The target is a putative N-acylglucosamine 2-epimerase from Enterobacteriaceae, or possibly one domain of it. Its site is a largely hydrophobic surface formed by helices and neighbouring loops, with aromatic and polar side chains among the aliphatic ones.

Target sequence: MASVIIHDVARNNHYRVNEHFDTQWNPLPDYNKDNPAHRFRAFGGTPGHWIEWGRLMLHIHAALEARCEQPPAWLLEDAKGLFNATVRDAWAPDGADGIVYTVDWEGKPVVRERVRWPIVEAMGTAYALYTVTGDRQYETWYQTWWEYCIKYLMDYENGSWWQELDADNKVTTKVWDGKQDIYHLLHCLVIPRIPLAPGMAPAVAAGLLDINAK

The starting design, a helical minibinder of 74 residues: ESEFVKKIIEIIEKNIKELEEVKEESGLSSLNFSNLSSSDREKVIETIELLEILIKENPKKALNLIIEFHKLRF

A model of the two together, with the target as the first chain:
């Protein structure tokens, strides 16, 4: 149900998915225009969410195939569109590497901070698209984003990584704060190597790591 | 640093080195789990499991080993 709504919104708006809706599901594009750096209710588009929607659509596609049902063609089309919109609008739009946190509805950066979770999700979706399509551009994006994380996000002194960097790729705390352990970095290595269905934990337990990378 | 942690590190390093040799012998730019022997797949699984433990015990060393392990893929 939510994926059909996102499909309608995304393809009619250059794959920029609205974040806020009224109780009748009408988009509220100017919500929090005066508080653009709000952690959970930010103004504009959040490209990290576009990438997550794309990965969800790939998981639904794989689940339908596993049940021997024909997935709608728009699942893969939207996953590609949301991925491409993220690259188009959010990757290095101001000249420095990194995925910006938010953009306006013309695709211009608003919160330029490079928050950790969006690029982590982007790597997952890139490799999922590589697995489904065989198109090496997605593997190249995975590698580009891995290299960004290793170069800028790591705290090598403590074996951890930062939640947020500014537009000069220096540590900041405008939207998020603190550090996290590197468990999710290890997941970025593992997640690309398991099938999209039934999911990571059962697939690893069943020895399904890398089966789709044949 | 305990003897347990030192042993974990030794096993991870040995596994990575042996998998690097497999990659070199294959002539491939990356190593794929599905193309590995059963024995080499076990090294990959063991390395992941031990890295999960090492992240808690010596996160600085774990970070460096995760990066080295990733080179086998990409």
């Amino acid at each position: 149900m939510a994926s059909v709504i996102i499909h309608d919104v995304a393809r009619n708006n250059h794959y920029r998915v609205n974040e806020h809706f009224d109780t009748q599901w009408n988009p509220l594009p100017d919500y929090n225009k005066d508080n653009p750096a709000h952690r959970f209710r930010a103004f504009g588009g959040t490209p990290g969410h576009w990438i997550e929607w794309g990965r969800l659509m790939l998981h639904i596609h794989a689940a339908l195939e596993a049940r021997c049902e024909q997935p709608p063609a728009w699942l893969l089309e939207d996953a590609k569109g949301l991925f491409n919109a993220t690259v188009r609008d959010a990757w290095a739009p101001d000249g420095a590497d990194g995925i910006v946190y938010t953009v306006d509805w013309e695709g211009k950066p608003v919160v330029r901070e490079r928050v950790r979770w969006p690029i982590v999700e982007a790597m997952g979706t890139a490799y999922a698209l590589y697995t489904v399509t065989g198109d090496r551009q997605y593997e190249t994006w995975y590698q580009t984003w891995w290299e960004y994380c290793i170069k800028y996000l790591m705290d090598y002194e403590n074996g951890s990584w930062w939640q947020e960097l500014d537009a000069d790729n220096k540590v900041t705390t405008k939207v998020w704060d603190g550090k996290q352990d590197i468990y999710h970095l290890l997941h970025c290595l593992v997640i690309p190597r398991i099938p999209l269905a039934p999911g990571m934990a059962p697939a690893v337990a069943a020895g399904l790591l890398d089966i789709n990378a044949k | 640093e305990s003897e347990f942690v030192k042993k974990i590190i030794e096993i991870i390093e040995k596994n990575i080195k042996e998998l690097e040799e497999v990659k070199e012998e294959s002539g491939l730019s990356s190593l794929n789990f599905s193309n590995l022997s059963s024995s080499d797949r076990e090294k990959v699984i063991e390395t992941i499991e031990l890295l999960e433990i090492l992240i808690k015990e010596n996160p600085k060393k774990a970070l460096n080993l995760i990066i080295e392990f990733h080179k086998l893929r990409f």

All structures here are predicted, and every effect on binding is computed from them rather than measured.

The starting binder engages the site with its second and third helices. On helix 2, L51 rests against target L186, E52 against target Y183, and I55 against both of these and I182. On helix 3, P59 meets target G159, L63 fits among target M154, Y156, G159 and I182, I66 covers target I182, L185 and L186, and I67 touches target I150 and Y156. Binder H70 lies against target Y142 and W146 and hydrogen-bonds to the tyrosine, while R73, in the tail, sits near the like-charged target R193. Each mutant is made from the best design so far, called the template, and compared with it.

In the S34V+P59Q+I67W+R73F mutant, predicted recognition of the target is far poorer. Binder S34 is a loop residue without a steady partner, but the other mutations fall along the interface. Glutamine replaces the proline against target G159, a bulky indole replaces the isoleucine against I150 and Y156, and phenylalanine removes the positive charge near R193. Crowding at position 67 may outweigh any relief of charge repulsion, although the mutant has no reliable bound structure in which to check this. The starting design remains the template.

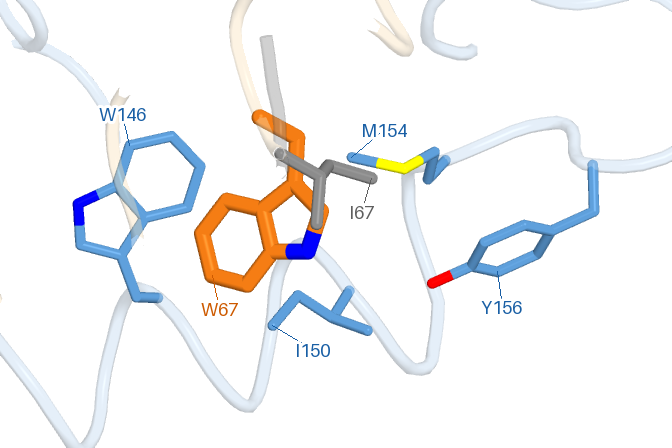
Binder mutation I67W, with the old side chain in gray, the new one in orange, and target W146, I150, M154 and Y156 in blue. The close-ups each come from a single predicted structure, whose polar contacts are dashed; a bond that most other predictions lack is treated as absent in the text.

The expected effect of T47V+N64F on affinity is beneficial. On binder helix 2, valine exchanges the threonine hydroxyl for a methyl group, and neither residue has a steady target contact. On helix 3, N64 only grazes target Y156, and the phenylalanine makes no lasting contact in this model. Direct contacts therefore do not explain the gain, which might come from better packing or helix stability within the binder. Both mutations enter the template.

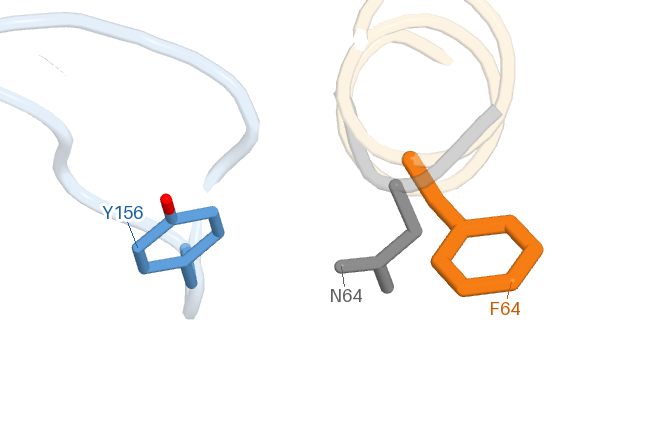
Binder mutation N64F beside target Y156.

The F33Y+H70Y mutant is predicted to bind far less tightly than the template. Binder F33 reaches from a loop to target I194, P195 and L196, whereas tyrosine, larger by just a hydroxyl, has no stable contact. At position 70, tyrosine keeps target W146 and finds L189, but gives up V190 and both the packing and the hydrogen bond with Y142. The binder shifts: its I48 moves from target I191 to V190, its F69 moves from V190 to L189, and its E52 loses a hydrogen bond to target H187. Either mutation could cause the displacement, and neither is kept.

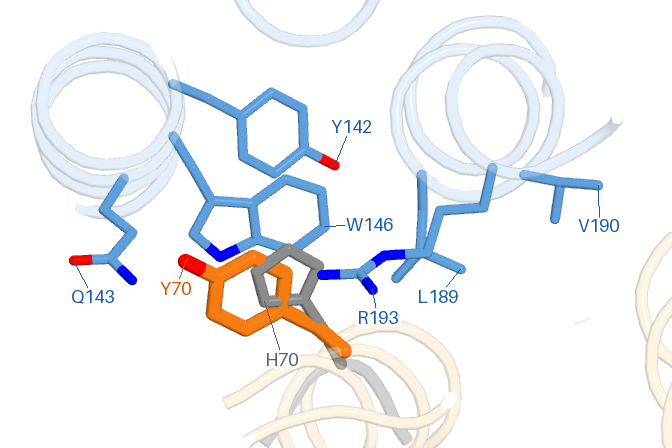
Binder mutation H70Y among target Y142, W146, L189 and V190.

With I48W+I55F+I67G+R73S, the computed affinity falls steeply. In the template, binder I48 meets target I191, I55 meets I182, I67 meets I150 and Y156, and R73 now lies along Q143. The mutations put large rings at two of these positions, remove the side chain at the third and shorten it at the fourth. No dependable complex emerges, so overfilling on helix 2 and a cavity on helix 3 are only plausible explanations. The template is unchanged.

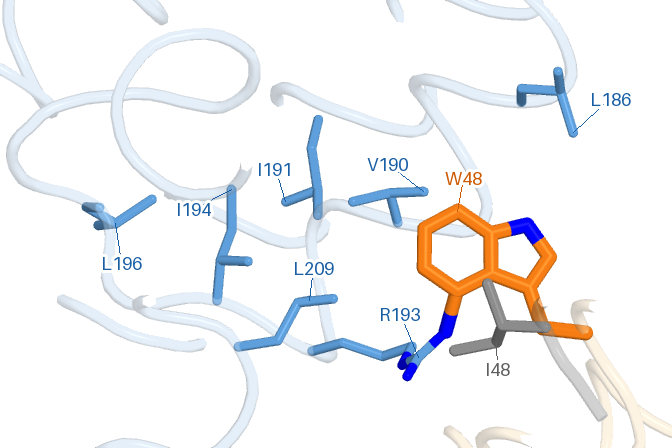
Binder mutation I48W with target L186, V190, I191, I194 and L196.

For K60H+R73Q, modelled affinity is greatly diminished versus the template. Binder K60, early in helix 3, lies against the target loop residues E157 and N158, and histidine exchanges these contacts for a hydrogen bond to the backbone of target Y156. Glutamine at position 73 leaves target Q143 and only brushes R193. The binder also moves, and the backbone of its F74 loses a hydrogen bond to R193. The new hydrogen bond apparently cannot make up for the disturbance at both ends of the helix, and the pair is discarded.

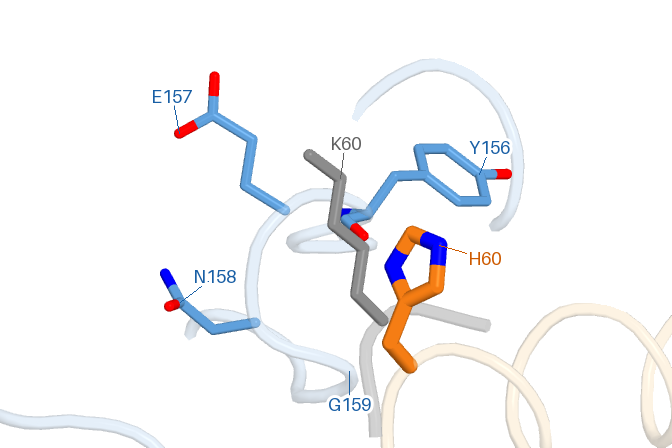
Binder mutation K60H beside target Y156, E157, N158 and G159.

The I45L+L51Y mutant loses much of its predicted affinity. Both positions lie on binder helix 2, where I45 has only a glancing contact with target L196 and L51 sits against target L186. Tyrosine brings a rigid ring and a polar hydroxyl to a contact between two leucines, making it the likelier cause. The mutant cannot be placed on the target with confidence, however, and the two effects are not separated. The template stands.

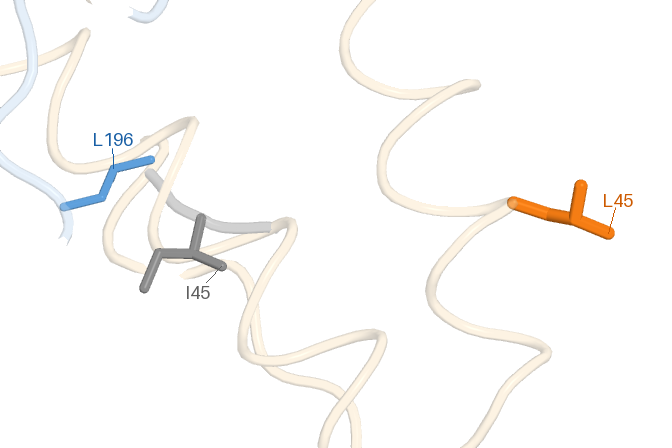
Binder mutation I45L near target L196, with the mutant laid onto the template's pose.

In the V44L+I48M+E52P+I55L mutant, modelled recognition is much poorer. These mutations run along the binding face of helix 2, where V44 touches target I194, I48 touches I191, E52 hydrogen-bonds to H187 and I55 touches I182. Three alter shape while preserving hydrophobicity. Proline removes the carboxylate and, having no backbone amide hydrogen, may also distort the helix. No trustworthy bound structure is available to confirm this, and the mutations are dropped.

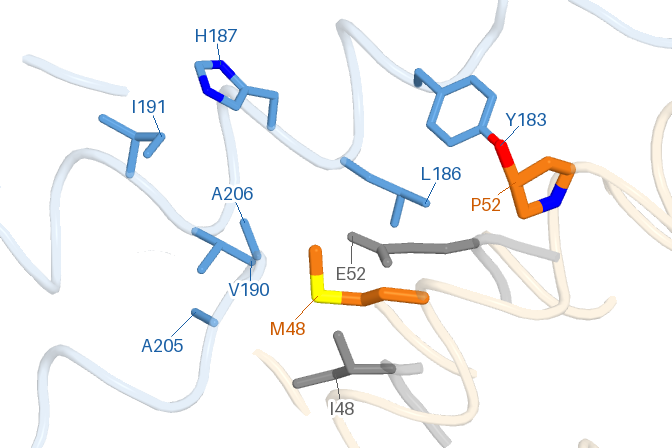
Binder mutations I48M and E52P with target Y183, L186, H187, V190 and I191.

The computed effect of L51F+L63I+F69K+R73Y on affinity is strongly detrimental. Binder L63 normally nestles among target M154, Y156, G159 and I182, where a side chain branched closer to the backbone may fit less well. F69K brings a charge to the nonpolar target pair V190 and I194, and new rings replace the side chains that meet target L186 and Q143. Any of these could be costly, but the mutant's position on the target is too uncertain to tell. None is carried forward.

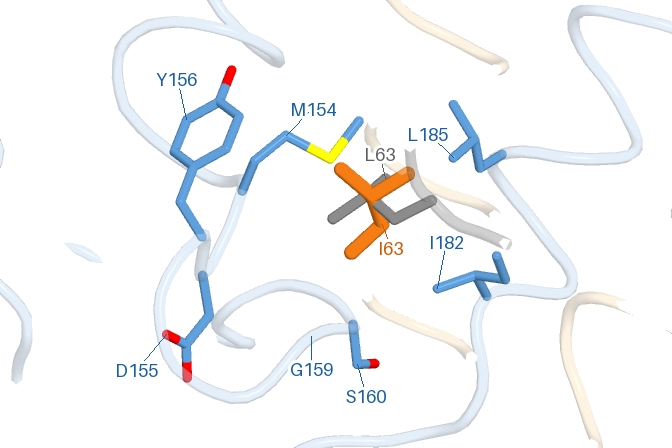
Binder mutation L63I among target M154, Y156, G159 and I182.

The F33W+L51P mutant is expected to bind much less tightly than the template. Tryptophan enlarges the binder ring that covers target I194, P195 and L196, while proline takes away the leucine facing target L186 and places a helix breaker in helix 2. Poor fit in the loop and damage to the helix are both possible, as no convincing complex is obtained. The template is retained.

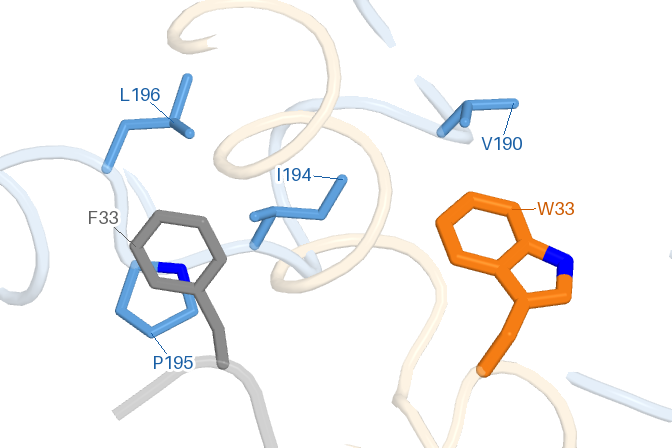
Binder mutation F33W near target V190, I194, P195 and L196, with the mutant superimposed on the template's pose.

With K60E+R73M, predicted affinity drops sharply. Glutamate reverses the binder's charge next to target E157, which could create repulsion, and methionine removes the charged end of the side chain lying along target Q143. The mutant settles into no reliable arrangement. These positions also change together in K60H+R73Q, so it is unclear which matters more. The template keeps both basic residues.

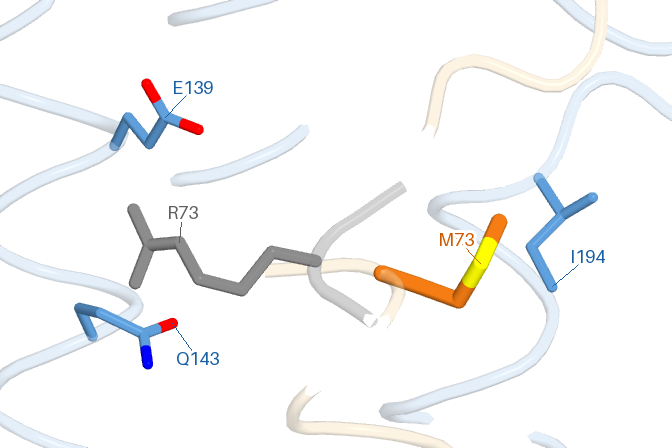
Binder mutation R73M near target E139, Q143 and I194, with the mutant laid onto the template's pose.

For I45V+L51F+E52D+I66L, computed affinity is diminished. Phenylalanine at binder position 51 scarcely reaches target L186. Aspartate, one methylene shorter than E52, loses the hydrogen bond to target H187 and only grazes Y183. Leucine at position 66 keeps target L185 and L186 but trades I182 for L189. The binder slides, bringing its V45 onto target V204 and A205, while its loop packs against L209 and makes backbone hydrogen bonds to L209 and D210. These gains seem not to repay the contacts lost between binder F33, I48 and F69 and target I194, I191 and V190, respectively. The template stays as it is.

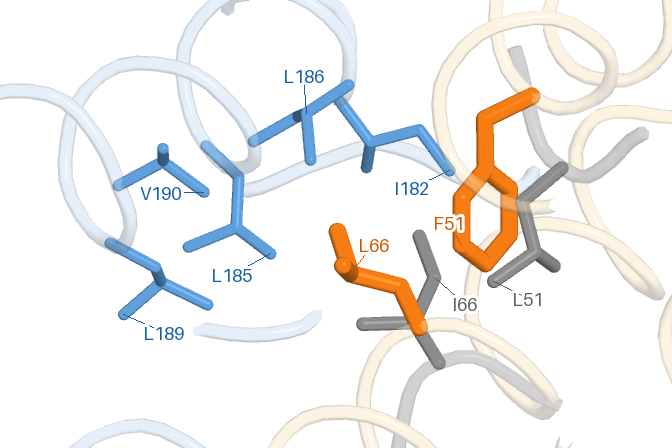
Binder mutations I66L and L51F with target I182, L185, L186 and L189.

The E25K+R41K+I55S+L72F mutant gains predicted affinity. Binder positions 25, 41 and 72, one on each helix, have no steady target contact before or after. At position 55, an isoleucine against target I182 becomes a small polar serine against Y183. Binder K56 now also meets Y183, E52 reaches target L186 and I48 reaches I194, although the F74 backbone loses its hydrogen bond to target R193. A smaller residue may let helix 2 seat more closely, but the other three mutations could contribute indirectly. All four enter the template.

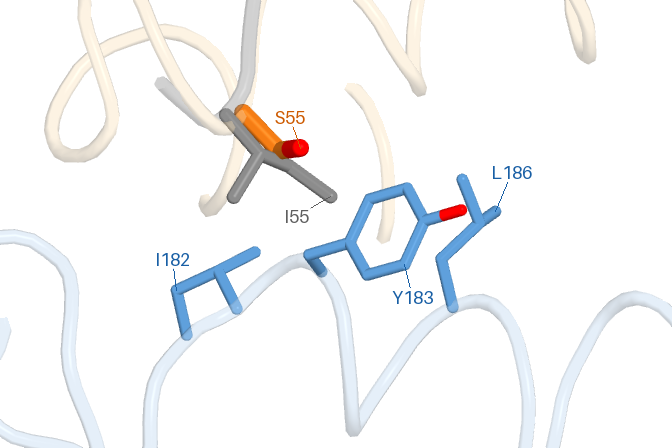
Binder mutation I55S beside target I182, Y183 and L186.

In the E52T+S55L mutant, computed recognition is far poorer. Binder E52 lies across target Y183 and L186 and hydrogen-bonds to H187, whereas the shorter threonine only skims all three. Leucine at position 55 touches both target I182 and Y183, but binder K56 loses Y183. New contacts from binder F33 to target L196 and from H70 to R193 do not rescue the mutant. Lost reach at position 52, restored bulk at 55, or both may be responsible, and neither mutation is adopted.

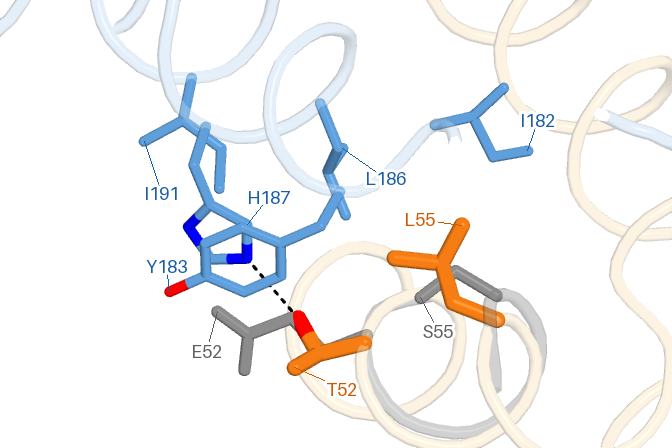
Binder mutations E52T and S55L with target I182, Y183, L186 and H187.

The predicted effect of N35S+L51I+E52I+I67V on affinity is severely detrimental. Binder N35 is a loop residue with no steady partner. On helix 2, isoleucines reshape the contact with target L186 and remove the group that bonds to H187, while on helix 3 valine shortens the side chain spanning target W146, I150 and Y156. Small losses of fit may add to the loss of the polar contact, though no secure bound structure shows this. The template is kept.

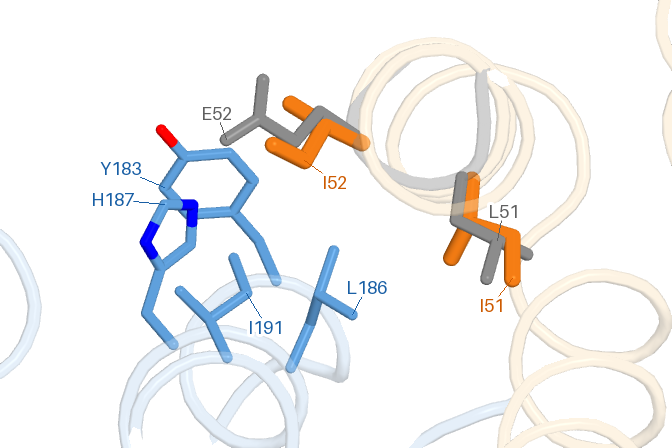
Binder mutations E52I and L51I near target Y183, L186, H187 and I191, with the mutant superimposed on the template's pose.

The F4L+E46R+E52M+H70N mutant is modelled to bind far less tightly than the template. Binder positions 4 and 46 make no steady contact in either form. Methionine at position 52 preserves the packing against target Y183 and L186 but lacks the hydrogen bond to H187. Asparagine at position 70 keeps target W146 and bonds to R193, abandoning Y142 and V190. Binder K56 gains a salt bridge to target D181, and L63 loses target G159. The new polar pairings appear to be poor substitutes for the original ones, and the mutant is set aside.

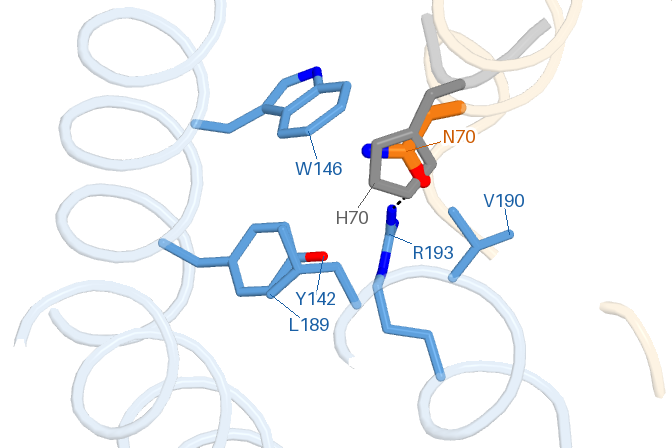
Binder mutation H70N among target Y142, W146, V190 and R193.

The best design overall carries E25K+R41K+T47V+I55S+N64F+L72F. It is predicted to bind far better than the starting design, and its interface is modelled with confidence.

Final sequence: ESEFVKKIIEIIEKNIKELEEVKEKSGLSSLNFSNLSSSDKEKVIEVIELLEILSKENPKKALFLIIEFHKFRF

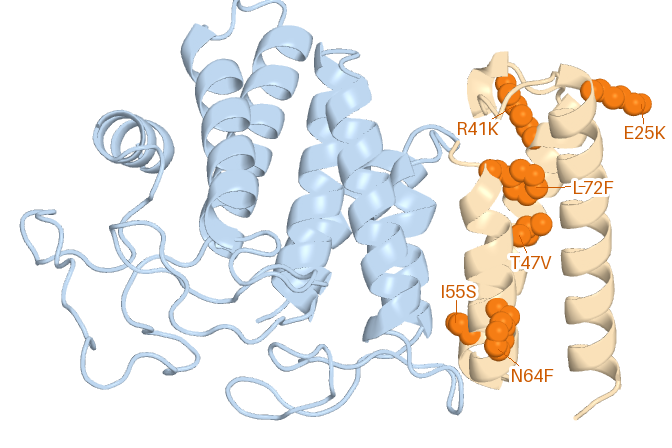
The whole final complex, with the target in pale blue, the binder in pale orange and the side chains that differ from the start as orange spheres.

The predictions favor a binder that covers this site with medium-sized aliphatic side chains. On helix 2, V44, I48 and L51 together meet target L186, I191, I194 and L196. On helix 3, L63, I66 and I67 cover the surface from target W146, I150 and Y156 to I182 and L186, with P59 against G159. Phenylalanines extend this layer: binder F33, F69 and F74 gather around target I194, and F64 touches Y156 in the final model.

Among the polar positions, the predictions favor glutamate at binder position 52, long enough to pack and still bond to target H187, and histidine at 70, which both packs against and bonds to target Y142. Every mutant that replaces either fares worse. A small residue at 55 goes with wider contact along helix 2, including K56 against target Y183, and the favored designs keep K60 and R73. Because no mutation is tested alone, these preferences are inferences from combinations. On that evidence, the changes to avoid are large rings at the aliphatic contacts, larger rings at 33 and 70, proline within helix 2, a charge at 69, and shorter side chains at 52 and 67.